Biochemist: A single lysine stands among the many acidic residues of this site on glycine cleavage system H protein.

The target sequence is: MAEYRDDRYYVESHEWILTDGDTATVGISDFAQEELGDIVYVEADSVGESLEKGEIFGSVESVKVASDLFMPIDGEVLEFNEVLEEEPELINEDAYAAWIIKIKVSDPSQIDDLLDAEKYQEIAE

The starting antibody Fv is: VH: QVQLQESGAGLVKPSETLSLTCGVAGGSINIYNWSWIRQPPGKGLEWIGEIGQNGHTNYNPSLKSRVTISVDTSKSQFSLKLSSVTAADTAVYYCARLGRIPTDDDGGNYWGQGTLVTVSS VL: DIQMTQSPSILSASVGDRVTITCRASQSIYNLLAWYQQKPGKAPTLVIYDASKLASGVPSRFSGTESGTEFTLTISSLQPDDFATYYCQQSASSERTFGQGTKLEIK

This is the structural model for those sequences.
Amino acid sequence: MAEYRDDRYYVESHEWILTDGDTATVGISDFAQEELGDIVYVEADSVGESLEKGEIFGSVESVKVASDLFMPIDGEVLEFNEVLEEEPELINEDAYAAWIIKIKVSDPSQIDDLLDAEKYQEIAE
Amino acid sequence: QVQLQESGAGLVKPSETLSLTCGVAGGSINIYNWSWIRQPPGKGLEWIGEIGQNGHTNYNPSLKSRVTISVDTSKSQFSLKLSSVTAADTAVYYCARLGRIPTDDDGGNYWGQGTLVTVSS
Amino acid sequence: DIQMTQSPSILSASVGDRVTITCRASQSIYNLLAWYQQKPGKAPTLVIYDASKLASGVPSRFSGTESGTEFTLTISSLQPDDFATYYCQQSASSERTFGQGTKLEIK
Repeated sequence: MAEYRDDRYYVESHEWILTDGDTATVGISDFAQEELGDIVYVEADSVGESLEKGEIFGSVESVKVASDLFMPIDGEVLEFNEVLEEEPELINEDAYAAWIIKIKVSDPSQIDDLLDAEKYQEIAE
Repeated sequence: QVQLQESGAGLVKPSETLSLTCGVAGGSINIYNWSWIRQPPGKGLEWIGEIGQNGHTNYNPSLKSRVTISVDTSKSQFSLKLSSVTAADTAVYYCARLGRIPTDDDGGNYWGQGTLVTVSS
Repeated sequence: DIQMTQSPSILSASVGDRVTITCRASQSIYNLLAWYQQKPGKAPTLVIYDASKLASGVPSRFSGTESGTEFTLTISSLQPDDFATYYCQQSASSERTFGQGTKLEIK
């Protein structure tokens, strides 16, 4: 049974975002990593770019499938978690600890349109 | 420039509730995470908990049963209540914005000056 | 919960010395580690964030490094203003755990 953390927000494409003022971290949910299976590759070539909500910031590949990663809100991509280049399986170990990008948030009020853990769990199941 | 100021009673009787308020000036209160930290005399820092956007709280598990943190956005204040205090709760109490990813010129971290609360009969 | 084990508890050194202070996390915290300096009677101030980045206004003699779950604060040439207590803090989990502190004293 997948874990759903209530300290952050989610989108239907299964990314989570954890904000603090004008910065945030972004990753994929525990449900998403279970559905993907063993993750073998993660990338985000978008460091330094300003992206809008719903734009692709990177990709994740498992032994089963490759999936695009989408911006949960507007922001500038500040950093990619380079540990994941060498150890992408850390996402399988703890998807909520294994942040993929850090972003500068343009408009923190965009969080109000996102899913809390309860609503996200309803769509994931 | 964000400024934080703790206020509240400096003396609390055992078994009663410690209650502190932190006033926030020079910035928005409702989009950041706000923390309470304490330091018993001569000892280290202990994070008590935080309150964030949308009122979500996280508490130190060792204190969770006794802690309530709340925010009043209309007054630009957040508060700590710690119930059933004993002498072990005597400490300097700080309010702070600890920032998960500090990116601004001042490191994103802001602390109050601290206030001593003594638990004694 | 994540525990932060800081060493040493007390460090005696002279002006000009190179000193190192270590924190070990009980599990991976990536680079989500900060170092704070605290002088007596004062609130802590941020020195290092994201394990290795200097906070604004912090002298370049301070540096931070990480290796796995071990984090090190280094002061390359100790100055009189650097005698203080230092704390590490993780922000990788829902709770924010401090190390127990290292008191840096003049020899």

Structural biologist: All structures here are predicted, and the binding outcomes are computed from them rather than measured. Numbering is sequential along each chain. Antibody residues carry VH or VL; unlabelled residues are the target's.

Biochemist: With that Fv as the template, what does VH Ile101→Val / VL Leu32→Gln / VL Ser94→Ile do?

Structural biologist: VH Ile101 lies against Thr23, Ala24, Thr25 and Lys102, VL Leu32 grazes Trp99 and Lys102, and VL Ser94 has no steady partner. Predicted binding is weaker. Valine keeps the same contacts, glutamine meets Trp99, and isoleucine reaches Arg5 and Asp7, so the contacts don't explain the loss.

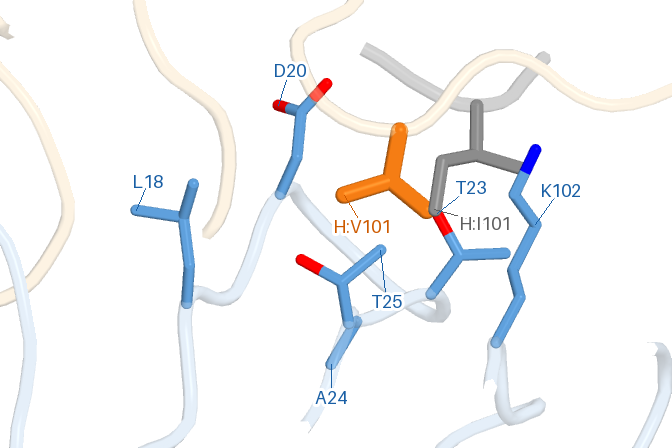
VH Ile101→Val near Thr23, Thr25 and Lys102, with the old side chain gray, the new orange and target residues blue. These views use one predicted model apiece and draw its polar contacts as dashes; the description keeps to bonds found in a majority of the models.

Biochemist: And VH His56→Asp / VH Arg100→Phe / VH Ile101→His?

Structural biologist: VH His56 touches Asp6 and Asp7, while VH Arg100 and VH Ile101 make backbone hydrogen bonds to Asp20 and Thr23. The modelled interface deteriorates sharply. The antibody shifts, leaving all three replacements with glancing contacts. Adding an acid while removing a base probably suits this acidic surface poorly.

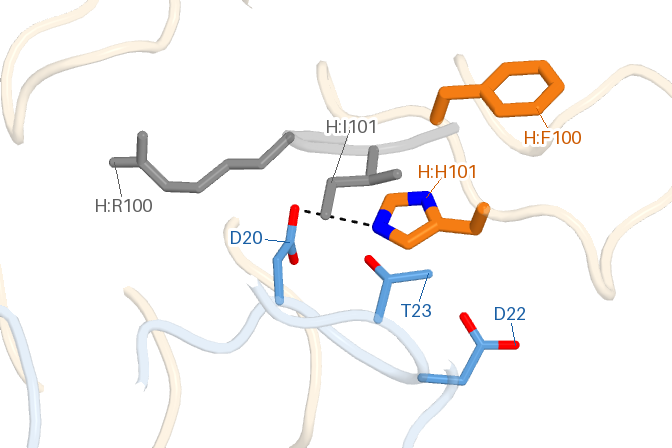
VH Arg100→Phe / VH Ile101→His near Asp20, Asp22 and Thr23, with the template overlaid on the new pose.

Biochemist: What about VH Ile31→Val / VH Tyr32→Val / VL Asp50→Glu?

Structural biologist: Both VH residues rest on Gly21, and VL Asp50 forms a salt bridge with Lys102. Predicted affinity is much lower. This candidate cannot be placed reliably, so the cause is unclear.

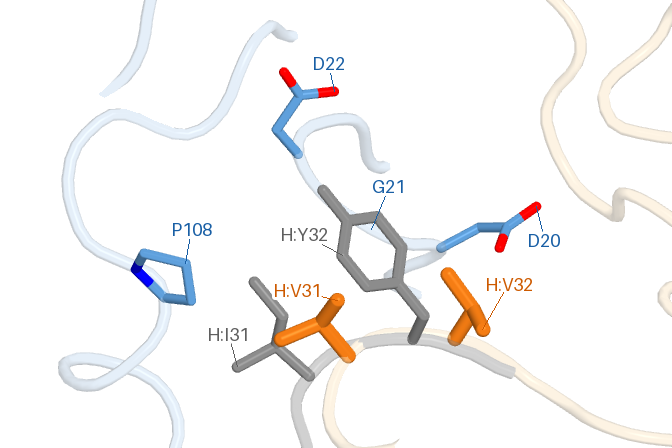
VH Ile31→Val / VH Tyr32→Val near Gly21 and Pro108.

Biochemist: How does VH Tyr32→Phe / VH Asn54→Asp / VL Asn31→Asp fare?

Structural biologist: The tyrosine touches Gly21; VH Asn54 hydrogen-bonds to Tyr9, and VL Asn31 to Glu79 and Lys102. The combination is predicted to be strongly deleterious. No dependable pose emerges, perhaps because the acidic target repels the added carboxylates.

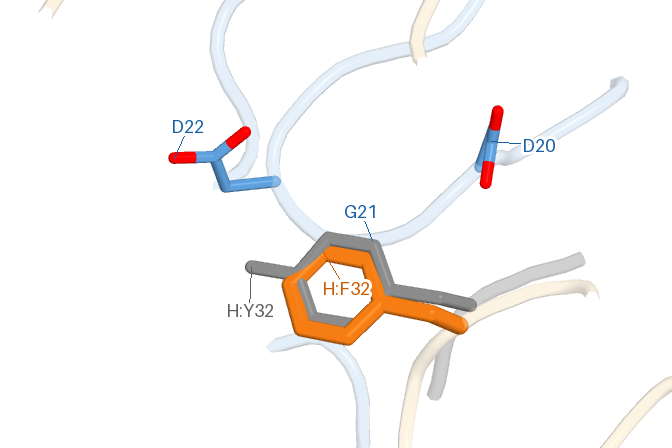
VH Tyr32→Phe near Asp20, Gly21 and Asp22, overlaid on the template's pose.

Biochemist: And VH His56→Ser / VH Arg100→Leu / VH Thr103→Val?

Structural biologist: The histidine contacts Asp6 and Asp7, the arginine Leu18 and Asp20, and the threonine Thr23. This candidate is inferior by the score. Valine adds Leu78 and Lys102, but serine only skims the aspartates, and leucine retains just the backbone bond to Asp20. The lost packing and charge may outweigh the gain.

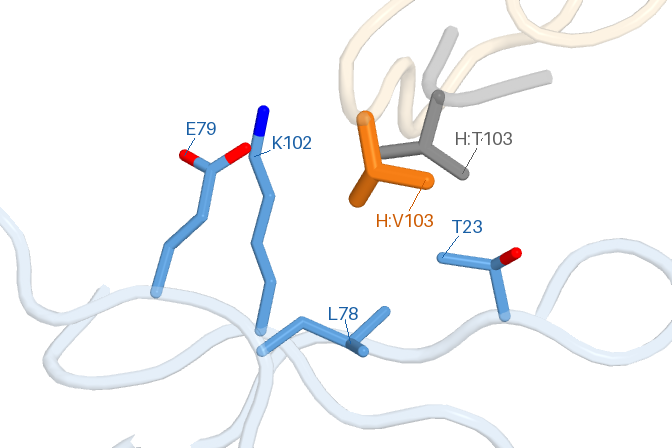
VH Thr103→Val near Thr23, Leu78 and Lys102, with the template overlaid on the new pose.

Biochemist: What happens with VH Gln53→Asn / VH Arg100→Gly / VL Asn31→Gly?

Structural biologist: VH Gln53 brushes Tyr9, Thr19, Pro108 and Ile111; the arginine holds Asp20, and VL Asn31 links Glu79 and Lys102. Predicted binding is far weaker. The pose moves, VH Asn53 and VL Gly31 lack steady partners, and VH Ile101 loses its bond to Thr23. The glycines may loosen their loops as well as removing side chains.

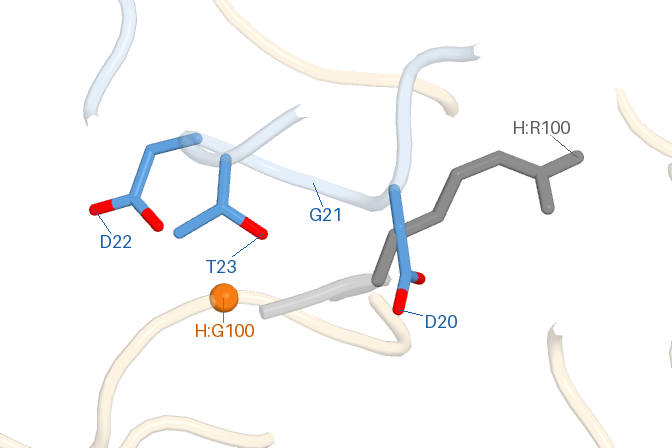
VH Arg100→Gly near Asp20 through Thr23, with the template overlaid on the new pose.

Biochemist: What about VH Asn30→Ser / VH Asn33→His / VL Tyr30→Ile?

Structural biologist: VH Asn30 has no steady contact, VH Asn33 makes a backbone bond to Asp20, and VL Tyr30 covers Asn81, Val83, Leu90, Ala97 and Ala98. The modelled interface improves greatly, and this becomes the template. Histidine adds a hydrogen bond to Asp20, while isoleucine settles on Leu90 and Ala97. VL Asn31 switches to Asn81 and VL Ala92 bonds to Arg5, although VH Ile101 loses its Thr23 bond. A firmer hold on Asp20 and a more compact hydrophobic fit could both contribute.

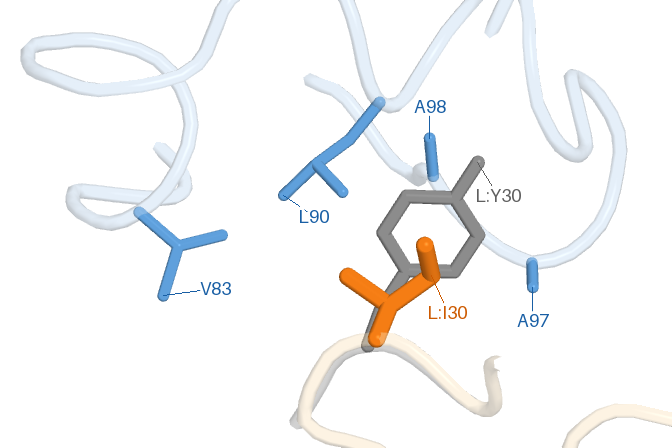
VL Tyr30→Ile near Val83, Leu90, Ala97 and Ala98, with the previous template overlaid on the new pose.

Biochemist: And VH His56→Lys / VH Ile101→Val / VL Glu95→Tyr?

Structural biologist: The histidine now hydrogen-bonds to Asp6, the isoleucine spans the strands around Asp20 and Thr23, and the glutamate has no steady partner. Predicted affinity is higher, so these mutations join the template. Lysine forms a salt bridge with Asp6 and leans on Tyr9, and valine restores the Thr23 backbone bond. Tyrosine finds no lasting contact, but removing an acid may ease repulsion. Valine also appeared in a losing candidate, so its own contribution is uncertain.

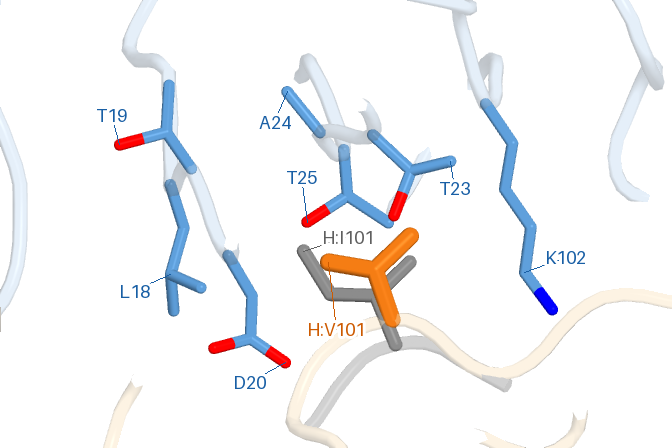
VH Ile101→Val near Asp20, Thr23, Thr25 and Lys102.

Biochemist: How does VH Tyr32→Trp / VH Thr103→Ala / VL Lys53→Gln do?

Structural biologist: The tyrosine covers Asp20 and Gly21, the threonine touches Thr23, and the lysine pairs with Glu79. The candidate is far inferior by the score. Its placement is uncertain, so crowding by tryptophan and loss of the salt bridge are only possible explanations.

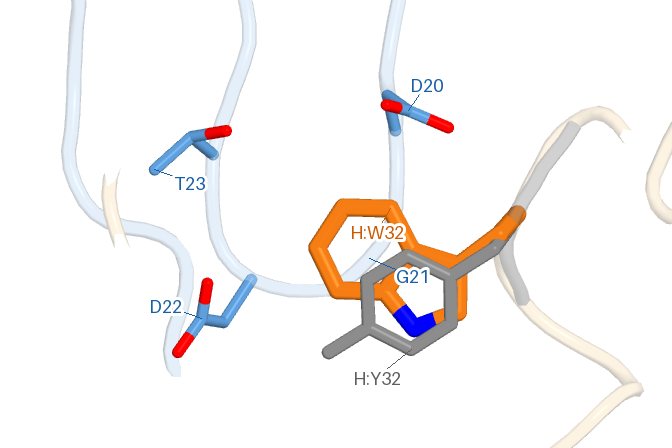
VH Tyr32→Trp near Asp20 and Gly21, overlaid on the template's pose.

Biochemist: What about VH Tyr32→Glu / VH Pro102→Gln / VL Ser94→Tyr?

Structural biologist: Besides that tyrosine on Asp20 and Gly21, VH Pro102 makes a backbone bond to Lys102, and VL Ser94 grazes Arg5 and Asp7. The set is predicted to be neutral, and the template stays. Glutamine keeps the backbone bond, VL Tyr94 bonds to Asp6, and VH Arg97 pairs with Asp20. These gains may offset glutamate touching only Gly21 and VH Val101 losing its Thr23 bond.

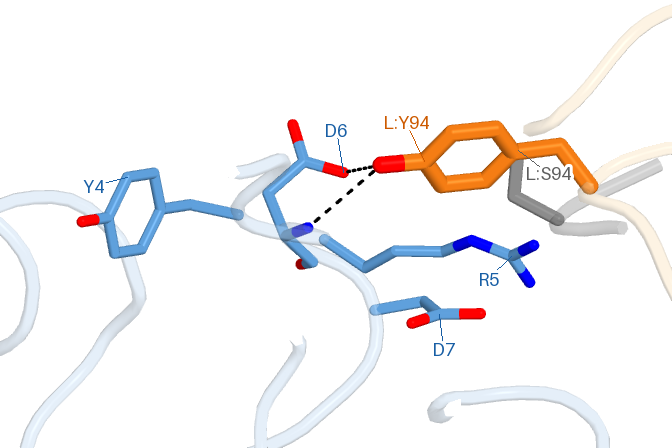
VL Ser94→Tyr near Arg5, Asp6 and Asp7.

Biochemist: And VH Tyr32→Ser / VH His33→Asn / VL Ser94→Lys?

Structural biologist: Both VH residues engage Asp20, while the serine lightly meets Arg5 and Asp7. The modelled interface deteriorates. The VH replacements scarcely reach Asp20, lysine finds no steady partner, and VH Asn54 loses its Tyr9 bond. A looser grip around Asp20 is a plausible cause.

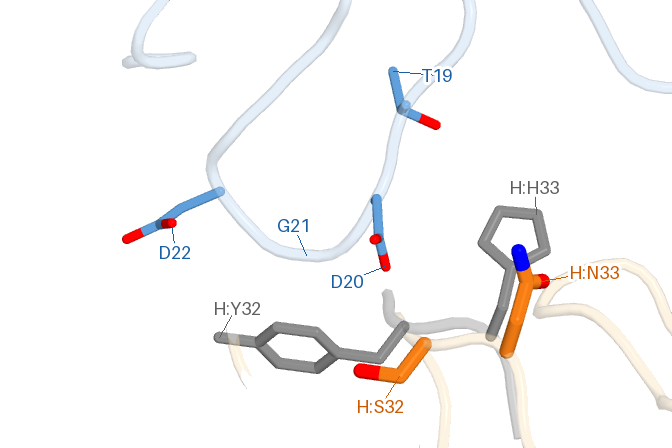
VH Tyr32→Ser / VH His33→Asn near Thr19, Asp20 and Gly21.

Biochemist: What does VH Tyr32→Arg / VH Asn54→Tyr / VH Gly99→Ser give?

Structural biologist: The tyrosine sits on Asp20 and Gly21, the asparagine bonds to Tyr9 and Asp112, and the glycine skims Asp20. Predicted binding is much weaker. There is no trustworthy pose to inspect, though a bulky ring at VH 54 might disrupt those hydrogen bonds.

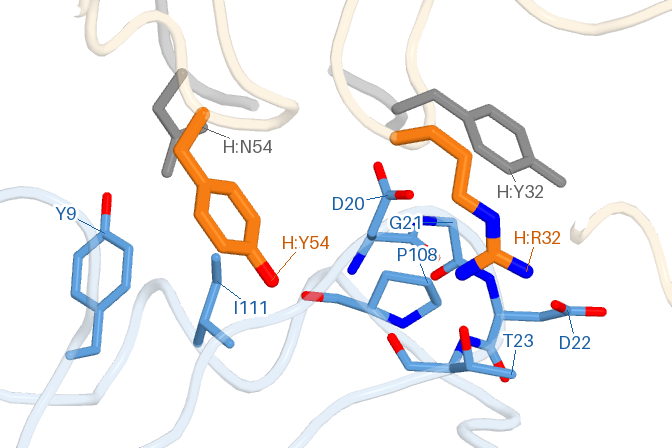
VH Tyr32→Arg / VH Asn54→Tyr near Tyr9, Asp20, Gly21 and Ile111, overlaid on the template's pose.

Biochemist: And VH Gly99→Ser / VL Lys53→Arg / VL Arg96→Ser?

Structural biologist: The glycine grazes Asp20, the lysine pairs with Glu79, and VL Arg96 has no steady contact. Predicted affinity is about unchanged, so the template stands. VL Arg53 preserves the salt bridge. VH Ser99 bonds to Asp20, but VH Tyr32 and VH Arg100 lose their packing there, apparently an even trade.

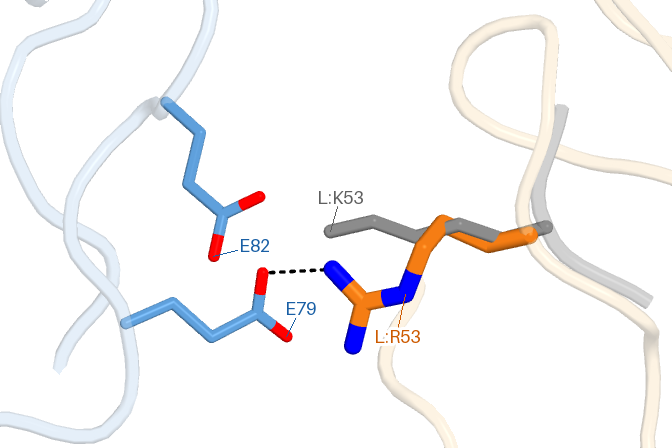
VL Lys53→Arg near Glu79 and Glu82.

Biochemist: How about VH Asp104→Leu / VL Ser28→Gly / VL Lys53→Arg?

Structural biologist: The aspartate brushes Glu79, the serine rests on Glu93, and the lysine bridges to Glu79. The candidate is roughly level by the score and is not kept. All three replacements make only marginal contact, suggesting that these interactions, including the salt bridge, contribute little.

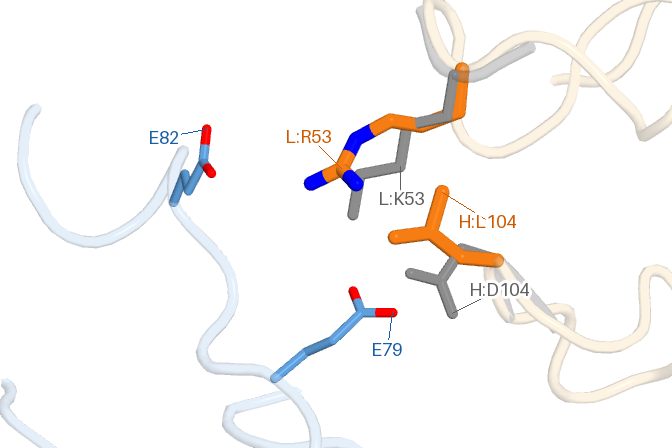
VH Asp104→Leu / VL Lys53→Arg near Glu79 and Glu82.

Biochemist: What about VH Ile31→His / VH Val101→Tyr / VL Asn31→Ile?

Structural biologist: The isoleucine contacts Gly21 and Pro108, the valine fits against Thr23 through Thr25 and Lys102, and the asparagine bonds to Asn81. Together the mutations are predicted to be strongly deleterious. Histidine keeps the Gly21 backbone bond, but tyrosine leaves Ala24 and Thr25 for Leu78, and the Asn81 bond disappears. VH 100, VH 101 and VH 102 all lose their backbone bonds, suggesting that the ring displaces the loop.

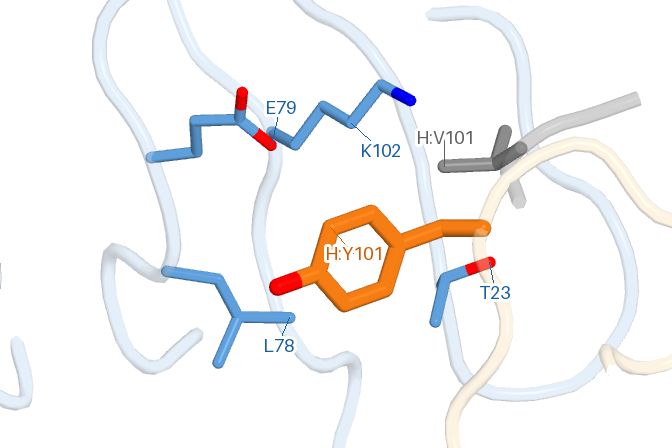
VH Val101→Tyr near Thr23, Leu78 and Lys102, with the template overlaid on the new pose.

Biochemist: Which design comes out best overall?

Structural biologist: The template carrying VH Asn30→Ser / VH Asn33→His / VH His56→Lys / VH Ile101→Val / VL Tyr30→Ile / VL Glu95→Tyr. Its predicted binding is far stronger than the starting design's, and its interface is modelled with confidence.

Its sequence is: VH: QVQLQESGAGLVKPSETLSLTCGVAGGSISIYHWSWIRQPPGKGLEWIGEIGQNGKTNYNPSLKSRVTISVDTSKSQFSLKLSSVTAADTAVYYCARLGRVPTDDDGGNYWGQGTLVTVSS VL: DIQMTQSPSILSASVGDRVTITCRASQSIINLLAWYQQKPGKAPTLVIYDASKLASGVPSRFSGTESGTEFTLTISSLQPDDFATYYCQQSASSYRTFGQGTKLEIK

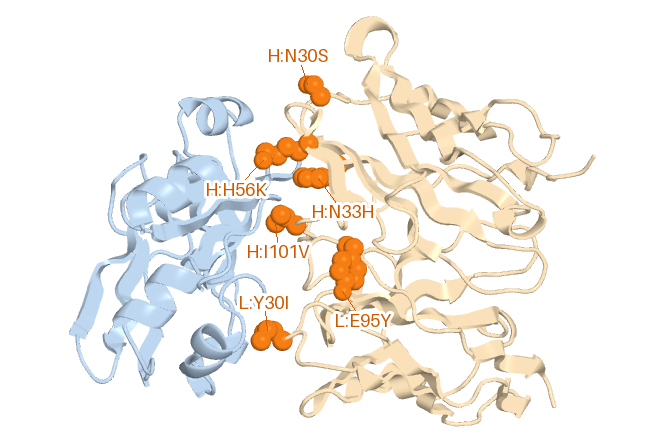
The final complex, with the target pale blue, the antibody pale orange and side chains that differ from the start as orange spheres.

Biochemist: So what does this target want from a binder?

Structural biologist: The predictions favor backbone hydrogen bonds along Asp20 to Thr23, made by VH 31, VH 33, VH 100 and VH 101. The preferred side chains there are isoleucine against Gly21 and Pro108, histidine bonding to Asp20, arginine reaching Asp7, and a compact branched hydrophobe against Thr25. Nearby, they favor lysine at VH 56 for Asp6, asparagines at VH 54 and VL 31 for hydrogen bonding, and an aliphatic residue at VL 30 for Leu90 and Ala97. VL Asp50 supplies the countercharge for Lys102.

Combinations that remove VH Arg100, put rings at VH 101, or add acids at VH 54, VH 56 or VL 31 fare poorly in the models, whereas VL 28, VL 53 and VH 104 appear tolerant. Because the mutations always come in groups, each single-position preference remains an inference.